# Designing an antibody against a PilZ domain protein

The target is a PilZ domain-containing protein from Oceanospirillaceae, possibly one domain of a larger chain. Its site consists mainly of strands, with adjoining loops, and mixes nonpolar and charged side chains.

Target sequence: MTVQTSADQRMEPRWVLKSTVSVFQTDTKEYLGLLVNCSTAGLMLSTYQPMEPGVTINIDLVDIPPNIDGRRTGQCTAEVMWSDQLTPSLYGSGCRVIEATDIMRSMMKQYTHT

Starting antibody Fv: VH: QVQLVQSGAEVKKPGASVKVSCKASGYTFTDYNMHWVRQAPGQGLEWMGYIIIILGLTKYNEKFRGKATMTSDTSASTAYMELSSLRSDDTAVYYCARASLDGQDFDYWGQGTTVTVSS VL: DIVMTQSPSTLSASVGDRVTITCKASQDIGKMLAWYQQKPGKAPKLLISDTSSLQSGVPSRFSGSGSGTEFTLTISSLQPDDFATYFCQQARSMPLTFGQGTKLEIK

In silico complex, binder last:
């Protein structure tokens, strides 16, 4: 998935996504979208539905080949801190991680730049 | 240590353009979003918009759509804001400010770039 | 747009005083409010995020409270370094908006 901008970088986003990591609602298994980026404390997601700031969500982050050899699922509870419409069909949402499994913390550390 | 260093003050005539730069150091540029905030003389703070750096995607406060153009160069860890068709009421200090992915508050700010528009 | 209204616009106080600055949001913003300090000729400095979370290096005499539409910044014992202009900012929705500022002056 490539997100376009009004700048030259929009047309050739070599590092728009670090990896394709799918995001699902833990309880319902509903596909929410993709991980855009993460830090040690937070996540940015791209979703097809808007998210309500202040809501707590339980999510699975699923990482599969070619990113890793096999399948890895991290799980966390996060609070939606902001949500903004990025394109007519996509929303960007920033989330603060409240609780995370050890696998999730390992995934976030791995995805975060040194 | 995180540092945002902006380009120097500019004096411009009405109708001209100006491009302000904001060079980031001390962190991974693509891990944070960059915002621009202005402060007219003796006035409060006004949010202008932001760049989601990793996506290269810019969202503007509607007040500044068409006035401001925000871009970034990830290889140089630098954000830019260009103001076009300058008017005297564009006179202000312009700040770049960093926000974490999970928030919309600004933990580090550039030193500000004064843009003065006068005939 | 969410309008942020600070009161008072100017506050005169002496060293050692307890001061309180109020910020009111035109809509419910939960706890998504930040406080900044700005001294003349300088960039704003983040003091408090998420209503009450003190930033690293900010003295413990600063505190924040509130939720929904009403928020306060309190300085428990005013020091000479605290004379500045203070801004609140809602972080809930775009466009992000600031209060008009409260100038804290020495008596």
């Amino acid at each position: 998935m490539t997100v376009q901008t009004s700048a030259d970088q929009r047309m050739e986003p070599r590092w728009v996504l670090k990896s394709t990591v799918s995001v699902f609602q833990t309880d319902t298994k509903e596909y929410l979208g993709l991980l855009v980026n993460c830090s040690t404390a937070g996540l940015m997601l791209s979703t097809y539905q808007p998210m309500e700031p202040g809501v707590t969500i339980n999510i699975d982050l699923v990482d599969i080949p070619p990113n890793i050899d096999g399948r890895r699922t991290g799980q966390c509870t996060a609070e939606v801190m902001w949500s903004d419409q990025l394109t007519p069909s996509l929303y960007g949402s920033g989330c603060r991680v409240i609780e995370a499994t050890d696998i999730m913390r390992s995934m976030m550390k791995q995805y975060t730049h040194t | 240590q995180v540092q945002l260093v902006q380009s120097g003050a500019e004096v411009k005539k009405p109708g001209a353009s100006v491009k302000v730069s904001c060079k980031a150091s001390g962190y991974t540029f693509t891990d944070y979003n960059m915002h621009w905030v202005r402060q007219a003389p003796g006035q409060g703070l006004e949010w202008m918009g932001y760049i989601i750096i990793i996506l290269g995607l810019t969202k503007y406060n509607e007040k500044f759509r068409g006035k401001a153009t925000m871009t970034s160069d990830t290889s140089a860890s630098t954000a830019y804001m260009e103001l076009s068709s300058l008017r005297s009421d564009d006179t202000a200090v312009y700040y770049c400010a960093r926000a974490s992915l999970d928030g919309q508050d600004f933990d580090y700010w550039g030193q500000g770039t004064t843009v003065t528009v006068s005939s | 747009d969410i309008v942020m209204t600070q009161s008072p616009s100017t506050l005169s106080a002496s060293v050692g005083d307890r001061v309180t600055i109020t910020c009111k949001a035109s809509q419910d913003i939960g706890k998504m409010l930040a406080w900044y300090q700005q001294k003349p000729g300088k960039a704003p400095k983040l003091l408090i995020s998420d209503t009450s979370s003190l930033q690293s290096g900010v003295p413990s005499r600063f505190s924040g409270s509130g939720s929904g539409t009403e928020f306060t910044l309190t300085i428990s014992s005013l020091q000479p370094d605290d004379f500045a202009t203070y801004f609140c900012q809602q972080a809930r929705s775009m466009p992000l908006t600031f209060g008009q500022g409260t100038k804290l002056e020495i008596k």

Residues are numbered sequentially along each chain, not by an antibody convention. Every structure here, like every gain, loss or neutral effect, is a computational estimate rather than a measurement.

## Isoleucine in place of heavy-chain Leu57, serine in place of heavy-chain Gln104

Leu57 rests against target Leu86, and Gln104 against target Trp82. How do isoleucine and serine compare?

Result: The pair is expected to reduce affinity greatly. No reliable bound structure emerges, so the contacts offer no explanation, and neither change can be singled out.

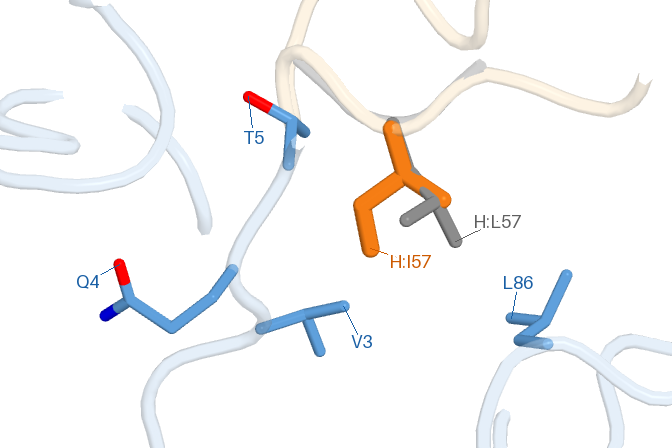
Isoleucine in place of heavy-chain Leu57, overlaid on the earlier pose, with the old side chain gray, the new one orange and target Val3, Gln4, Thr5 and Leu86 blue. Throughout, dashed lines are the polar contacts of just the one model drawn; a bond that most other predictions lack is treated as absent in the text.

## Lysine in place of light-chain Gly30

Gly30 has no consistent target contact. What does adding lysine do?

Result: This candidate is a far poorer predicted binder and cannot be placed with confidence. The loop may need glycine's small size or flexibility, but no contacts establish this.

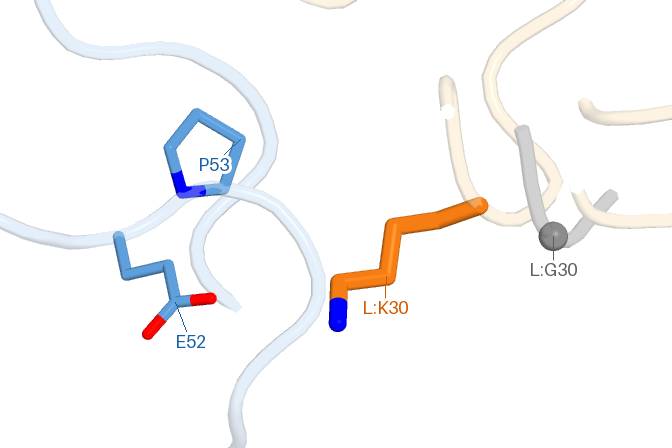
Lysine in place of light-chain Gly30, with target Glu52 and Pro53.

## Methionine in place of heavy-chain Leu57, threonine in place of heavy-chain Asp102

Leu57 touches target Leu86. Asp102 lies against target Gly42, Cys95 and Arg96, forming a salt bridge with the arginine. What happens with methionine and threonine?

Result: Predicted affinity falls sharply, and the bound arrangement is uncertain. Removing the charge opposite Arg96 is a plausible cause, though it is not tested alone.

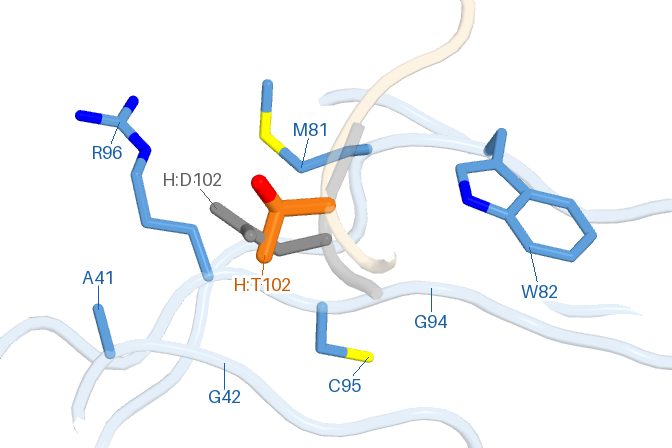
Threonine in place of heavy-chain Asp102, with target Gly42, Cys95 and Arg96.

## Isoleucine in place of heavy-chain Leu101

Leu101 contacts target Asn37 and Cys38, and its backbone hydrogen-bonds to target Trp82. Does switching to its isomer matter?

Result: The change is expected to enhance affinity and joins the running best. Ile101 keeps those contacts and adds target Ser39, Leu43 and Met44. The binder shifts, and heavy-chain Ile54 leaves target Val16. Branching nearer the backbone probably fits this partly nonpolar patch more closely.

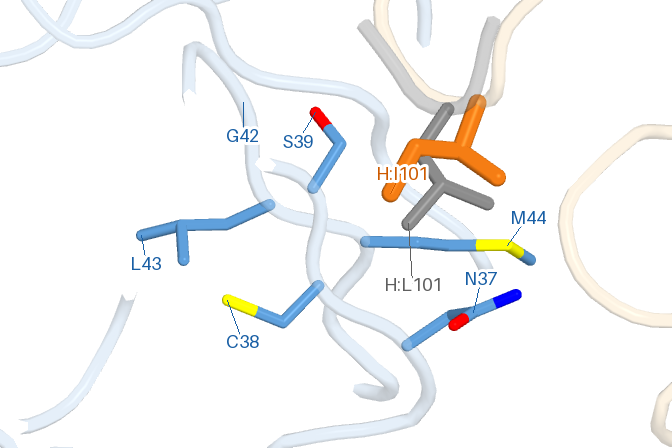
Isoleucine in place of heavy-chain Leu101, with target Asn37, Cys38, Ser39, Leu43 and Met44.

## Serine in place of heavy-chain Gln104, tyrosine in place of light-chain Arg92

Gln104 leans on target Trp82. Arg92 forms a salt bridge with target Glu52, touches target Pro53 and hydrogen-bonds to its backbone. How do serine and tyrosine fare?

Result: They make a poorer predicted binder. Ser104 only grazes Trp82, while Tyr92 retains just the packing against Pro53. Either loss could contribute.

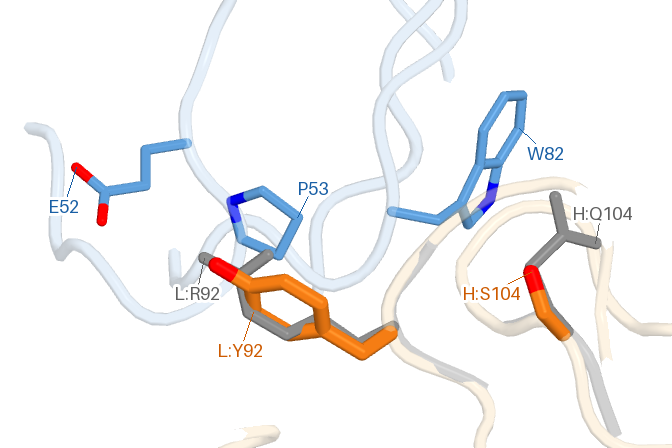
Tyrosine in place of light-chain Arg92 and serine in place of heavy-chain Gln104, with target Glu52, Pro53 and Trp82.

## Leucine in place of heavy-chain Phe29, tyrosine in place of light-chain Lys31

Phe29 makes no lasting target contact, while Lys31 forms a salt bridge with target Glu79. What do leucine and tyrosine do?

Result: This better predicted binder becomes the running best, with both changes kept. Tyr31 hydrogen-bonds to Glu79 and lies against it and target Met81, and heavy-chain Lys59 gains a salt bridge to target Asp84. Tyrosine's ring and hydroxyl may suit this mixed surface, though Leu29, still without steady contact, could act indirectly.

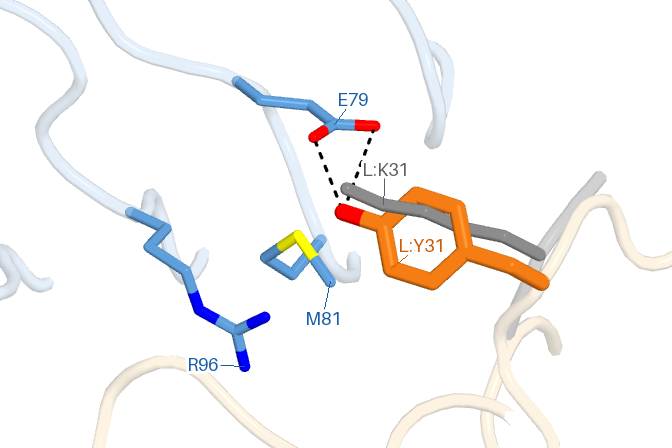
Tyrosine in place of light-chain Lys31, with target Glu79, Met81 and Arg96.

## Asparagine in place of heavy-chain Leu57, glycine in place of heavy-chain Asp102

Leu57 meets target Leu86, while Asp102 touches target Gly42 and pairs with target Arg96. What follows from asparagine and glycine?

Result: A large reduction in affinity is expected. Both new residues merely brush the target, and the Asp102 salt bridge disappears. Heavy-chain Tyr50 and Lys59 also lose hydrogen bonds to target Asp84 and Gln85, suggesting wider loosening.

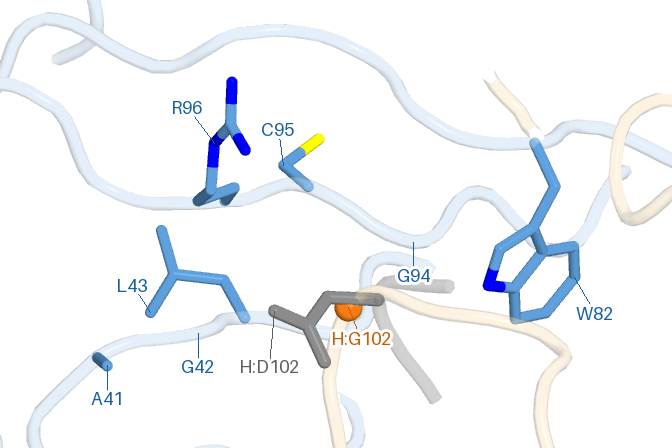
Glycine in place of heavy-chain Asp102, with target Gly42, Trp82 and Arg96.

## Alanine in place of heavy-chain Leu55

Leu55 sits against target Val36. How does the smaller alanine compare?

Result: It is expected to reduce affinity. Ala55 touches target Trp15 instead, which apparently does not make up for leucine's nonpolar contact with Val36.

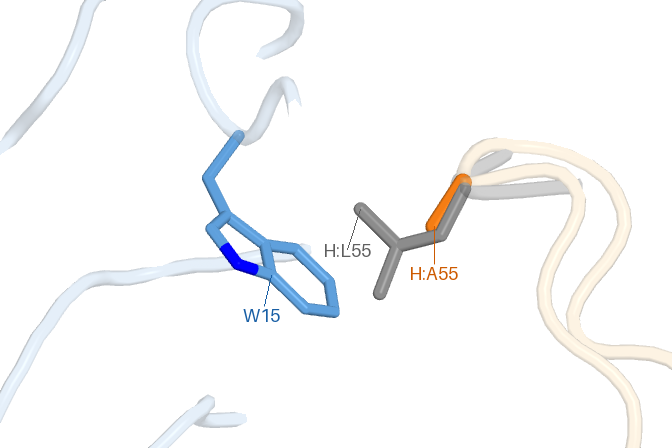
Alanine in place of heavy-chain Leu55, with target Trp15 and the old binder overlaid on the new pose.

## Alanine in place of heavy-chain Gly103, phenylalanine in place of light-chain Met32

Gly103 skims target Trp82, and Met32 contacts target Pro53 and Met81. What happens with alanine and phenylalanine?

Result: Together they are expected to enhance affinity, and both enter the running best. Phe32 keeps methionine's contacts and adds target Gly54, while Ala103 lightly brushes target Trp82 and Arg96. The flat ring may cover this patch better, or alanine may steady its loop.

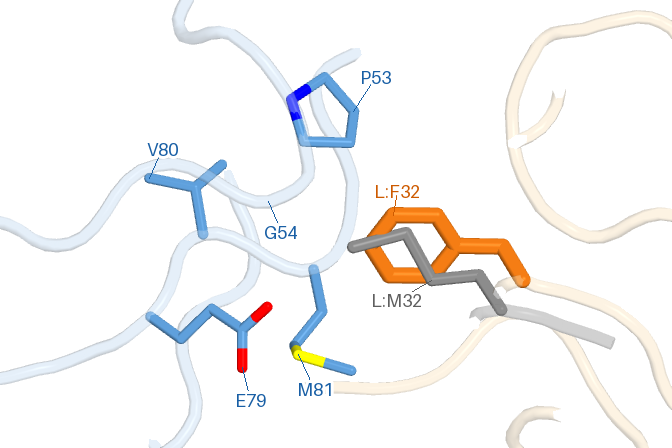
Phenylalanine in place of light-chain Met32, with target Pro53, Gly54 and Met81.

## Aspartate in place of heavy-chain Gly56, alanine in place of heavy-chain Gln104

Gly56 has no regular target partner, and Gln104 rests on target Trp82. Do aspartate and alanine make a difference?

Result: Predicted affinity is about the same, so the running best stands. Asp56 hardly reaches target Arg14. Ala104 still meets Trp82, and heavy-chain Tyr50 gains packing against target Trp82 and Asp84, perhaps offsetting the shorter side chain.

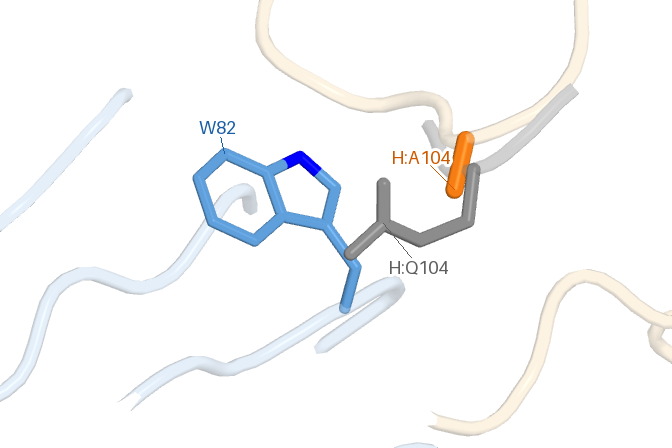
Alanine in place of heavy-chain Gln104, with target Trp82.

## Threonine in place of heavy-chain Asp102, tryptophan in place of light-chain Phe32

Asp102 touches target Gly42 and pairs with target Arg96. Phe32 covers target Pro53, Gly54 and Met81. How do threonine and tryptophan fare?

Result: The candidate is a poorer predicted binder. Trp32 keeps the same partners, and Thr102 touches target Gly42 and Cys95. Arg96, however, loses its salt bridges to both Asp102 and light-chain Asp50, which is the likelier cause.

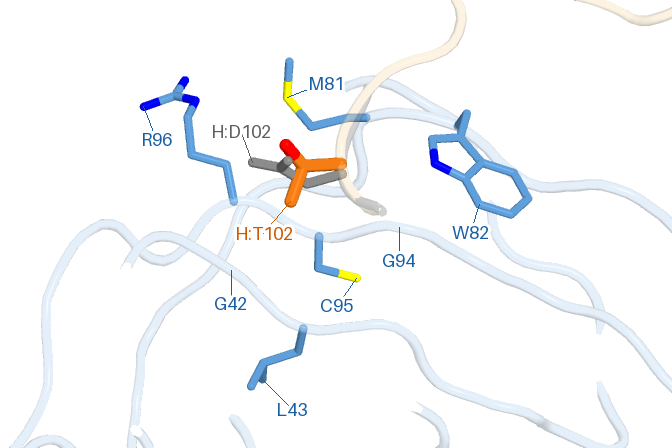
Threonine in place of heavy-chain Asp102, with target Gly42, Cys95 and Arg96.

## Tyrosine in place of heavy-chain Leu55, asparagine in place of heavy-chain Ile101

Leu55 contacts target Val36. Ile101 nestles against target Asn37 to Ser39 and Gly42 to Met44, its backbone bonded to target Trp82. What do tyrosine and asparagine do?

Result: They are expected to reduce affinity severely. Tyr55 keeps Val36 and hydrogen-bonds to target Ser46. Asn101 adds hydrogen bonds to Asn37 and Gly42 but loses Ser39 and Met44, and heavy-chain Ile54 leaves Asn37. The new bonds may not repay the lost packing and the cost of burying polar groups.

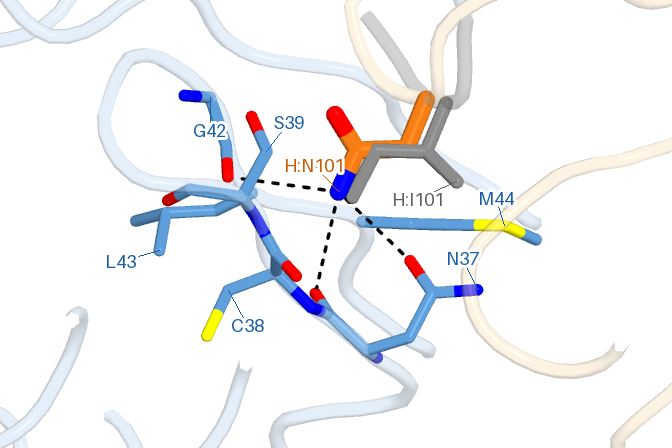
Asparagine in place of heavy-chain Ile101, with target Asn37, Ser39, Gly42 and Met44.

## Asparagine in place of heavy-chain Thr30

The backbone of Thr30 hydrogen-bonds to target Asn37. What is asparagine's effect?

Result: Expected affinity holds level, and the change is not kept. The bond persists, probably because it does not involve the side chain.

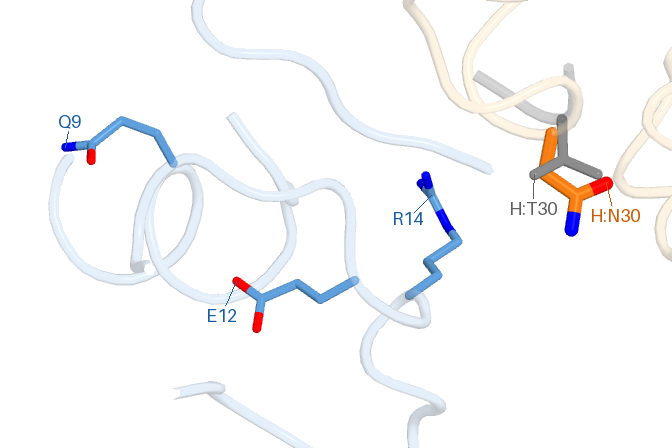
Asparagine in place of heavy-chain Thr30, with target Gln9, Glu12 and Arg14.

## Leucine in place of heavy-chain Ile53

Ile53 has no stable target contact. Does leucine alter anything?

Result: This is a comparable predicted binder, and the running best stays. Heavy-chain Tyr50 gains packing against target Asp84, but Leu53 also lacks steady contact, which may explain the tolerance.

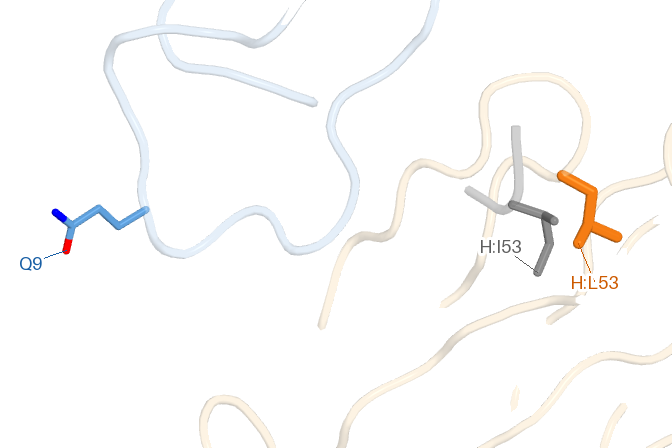
Leucine in place of heavy-chain Ile53, with target Gln9.

## Tyrosine in place of light-chain Arg92

In the running best, Arg92 now only rests against target Pro53. How does tyrosine fare alone?

Result: Little difference in affinity is expected, and arginine stays. Tyr92 keeps Pro53 and hydrogen-bonds to target Glu52. With no salt bridge left to lose, the exchange may be an even one.

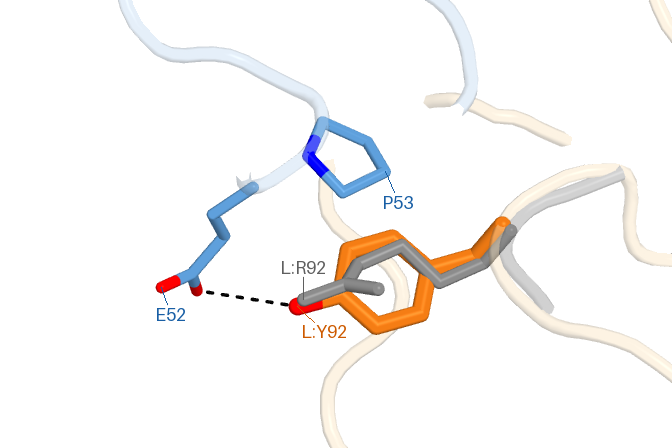
Tyrosine in place of light-chain Arg92, with target Glu52 and Pro53.

## Glutamate in place of heavy-chain Ile52

Ile52 lies against target Met44 and Leu86. What does glutamate do here?

Result: It is expected to reduce affinity. Glu52 touches target Val36 and Met44. Despite new packing nearby, target Asp84 loses its hydrogen bond with heavy-chain Tyr50 and its salt bridge with heavy-chain Lys59. A charge probably suits this nonpolar patch poorly.

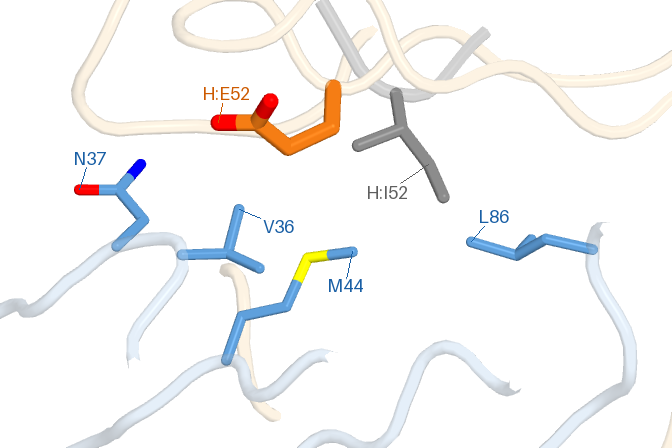
Glutamate in place of heavy-chain Ile52, with target Val36, Met44 and Leu86.

## Asparagine in place of heavy-chain Thr30, methionine in place of heavy-chain Leu57

Thr30 bonds through its backbone to target Asn37, and Leu57 touches target Leu86. How do asparagine and methionine compare?

Result: Predicted affinity is essentially unchanged, and neither is kept. Both contacts survive, suggesting that methionine can fill leucine's nonpolar role.

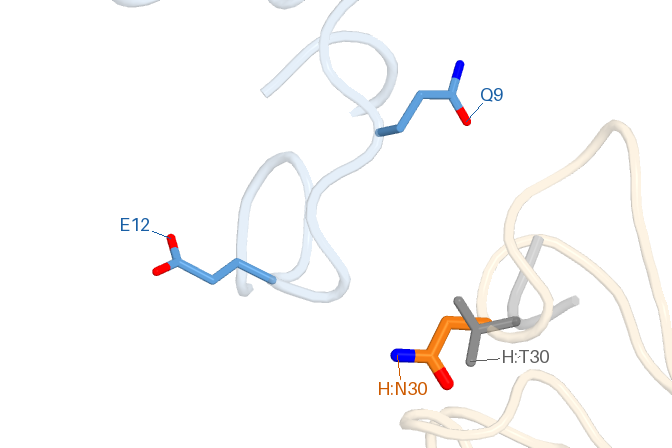
Asparagine in place of heavy-chain Thr30, with target Gln9 and Glu12.

## The overall best design

The best candidate carries heavy-chain Leu29, Ile101 and Ala103 with light-chain Tyr31 and Phe32. It is a far better predicted binder than the start, with a confidently modelled interface.

Final sequence: VH: QVQLVQSGAEVKKPGASVKVSCKASGYTLTDYNMHWVRQAPGQGLEWMGYIIIILGLTKYNEKFRGKATMTSDTSASTAYMELSSLRSDDTAVYYCARASIDAQDFDYWGQGTTVTVSS VL: DIVMTQSPSTLSASVGDRVTITCKASQDIGYFLAWYQQKPGKAPKLLISDTSSLQSGVPSRFSGSGSGTEFTLTISSLQPDDFATYFCQQARSMPLTFGQGTKLEIK

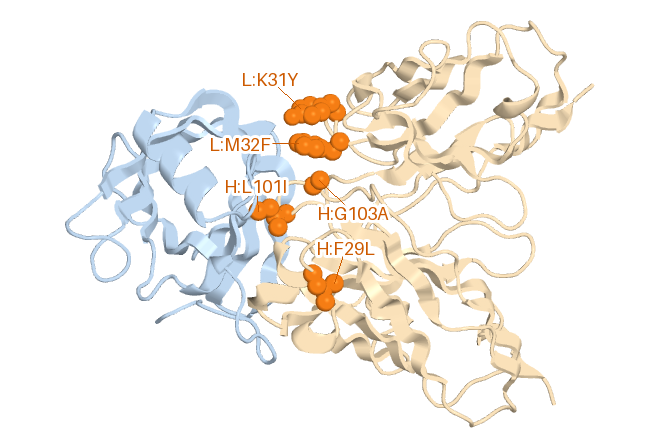
The final complex, with the target pale blue, the binder pale orange and the changed side chains as orange spheres.

## What this target wants from a binder

In the heavy chain, the predictions favor isoleucine at 101, fitted against target Asn37 to Ser39 and Gly42 to Met44. They favor an acid at 102, which joins light-chain Asp50 in pairing with target Arg96. Sizeable nonpolar side chains at heavy-chain 52, 55 and 57 cover target Val36, Met44 and Leu86, while heavy-chain Tyr50 and Lys59 bond to target Asp84.

In the light chain, they favor aromatic residues at 31 and 32, around target Pro53, Glu79 and Met81, although each arrives alongside another change. Heavy-chain 30 and 53 and light-chain 92 tolerate the single changes tried.

The predictions argue against glutamate at heavy-chain 52, alanine at heavy-chain 55 and lysine at light-chain 30. On the less direct evidence of paired changes, they also disfavor a polar residue at heavy-chain 101, loss of the acid at 102 and serine at 104.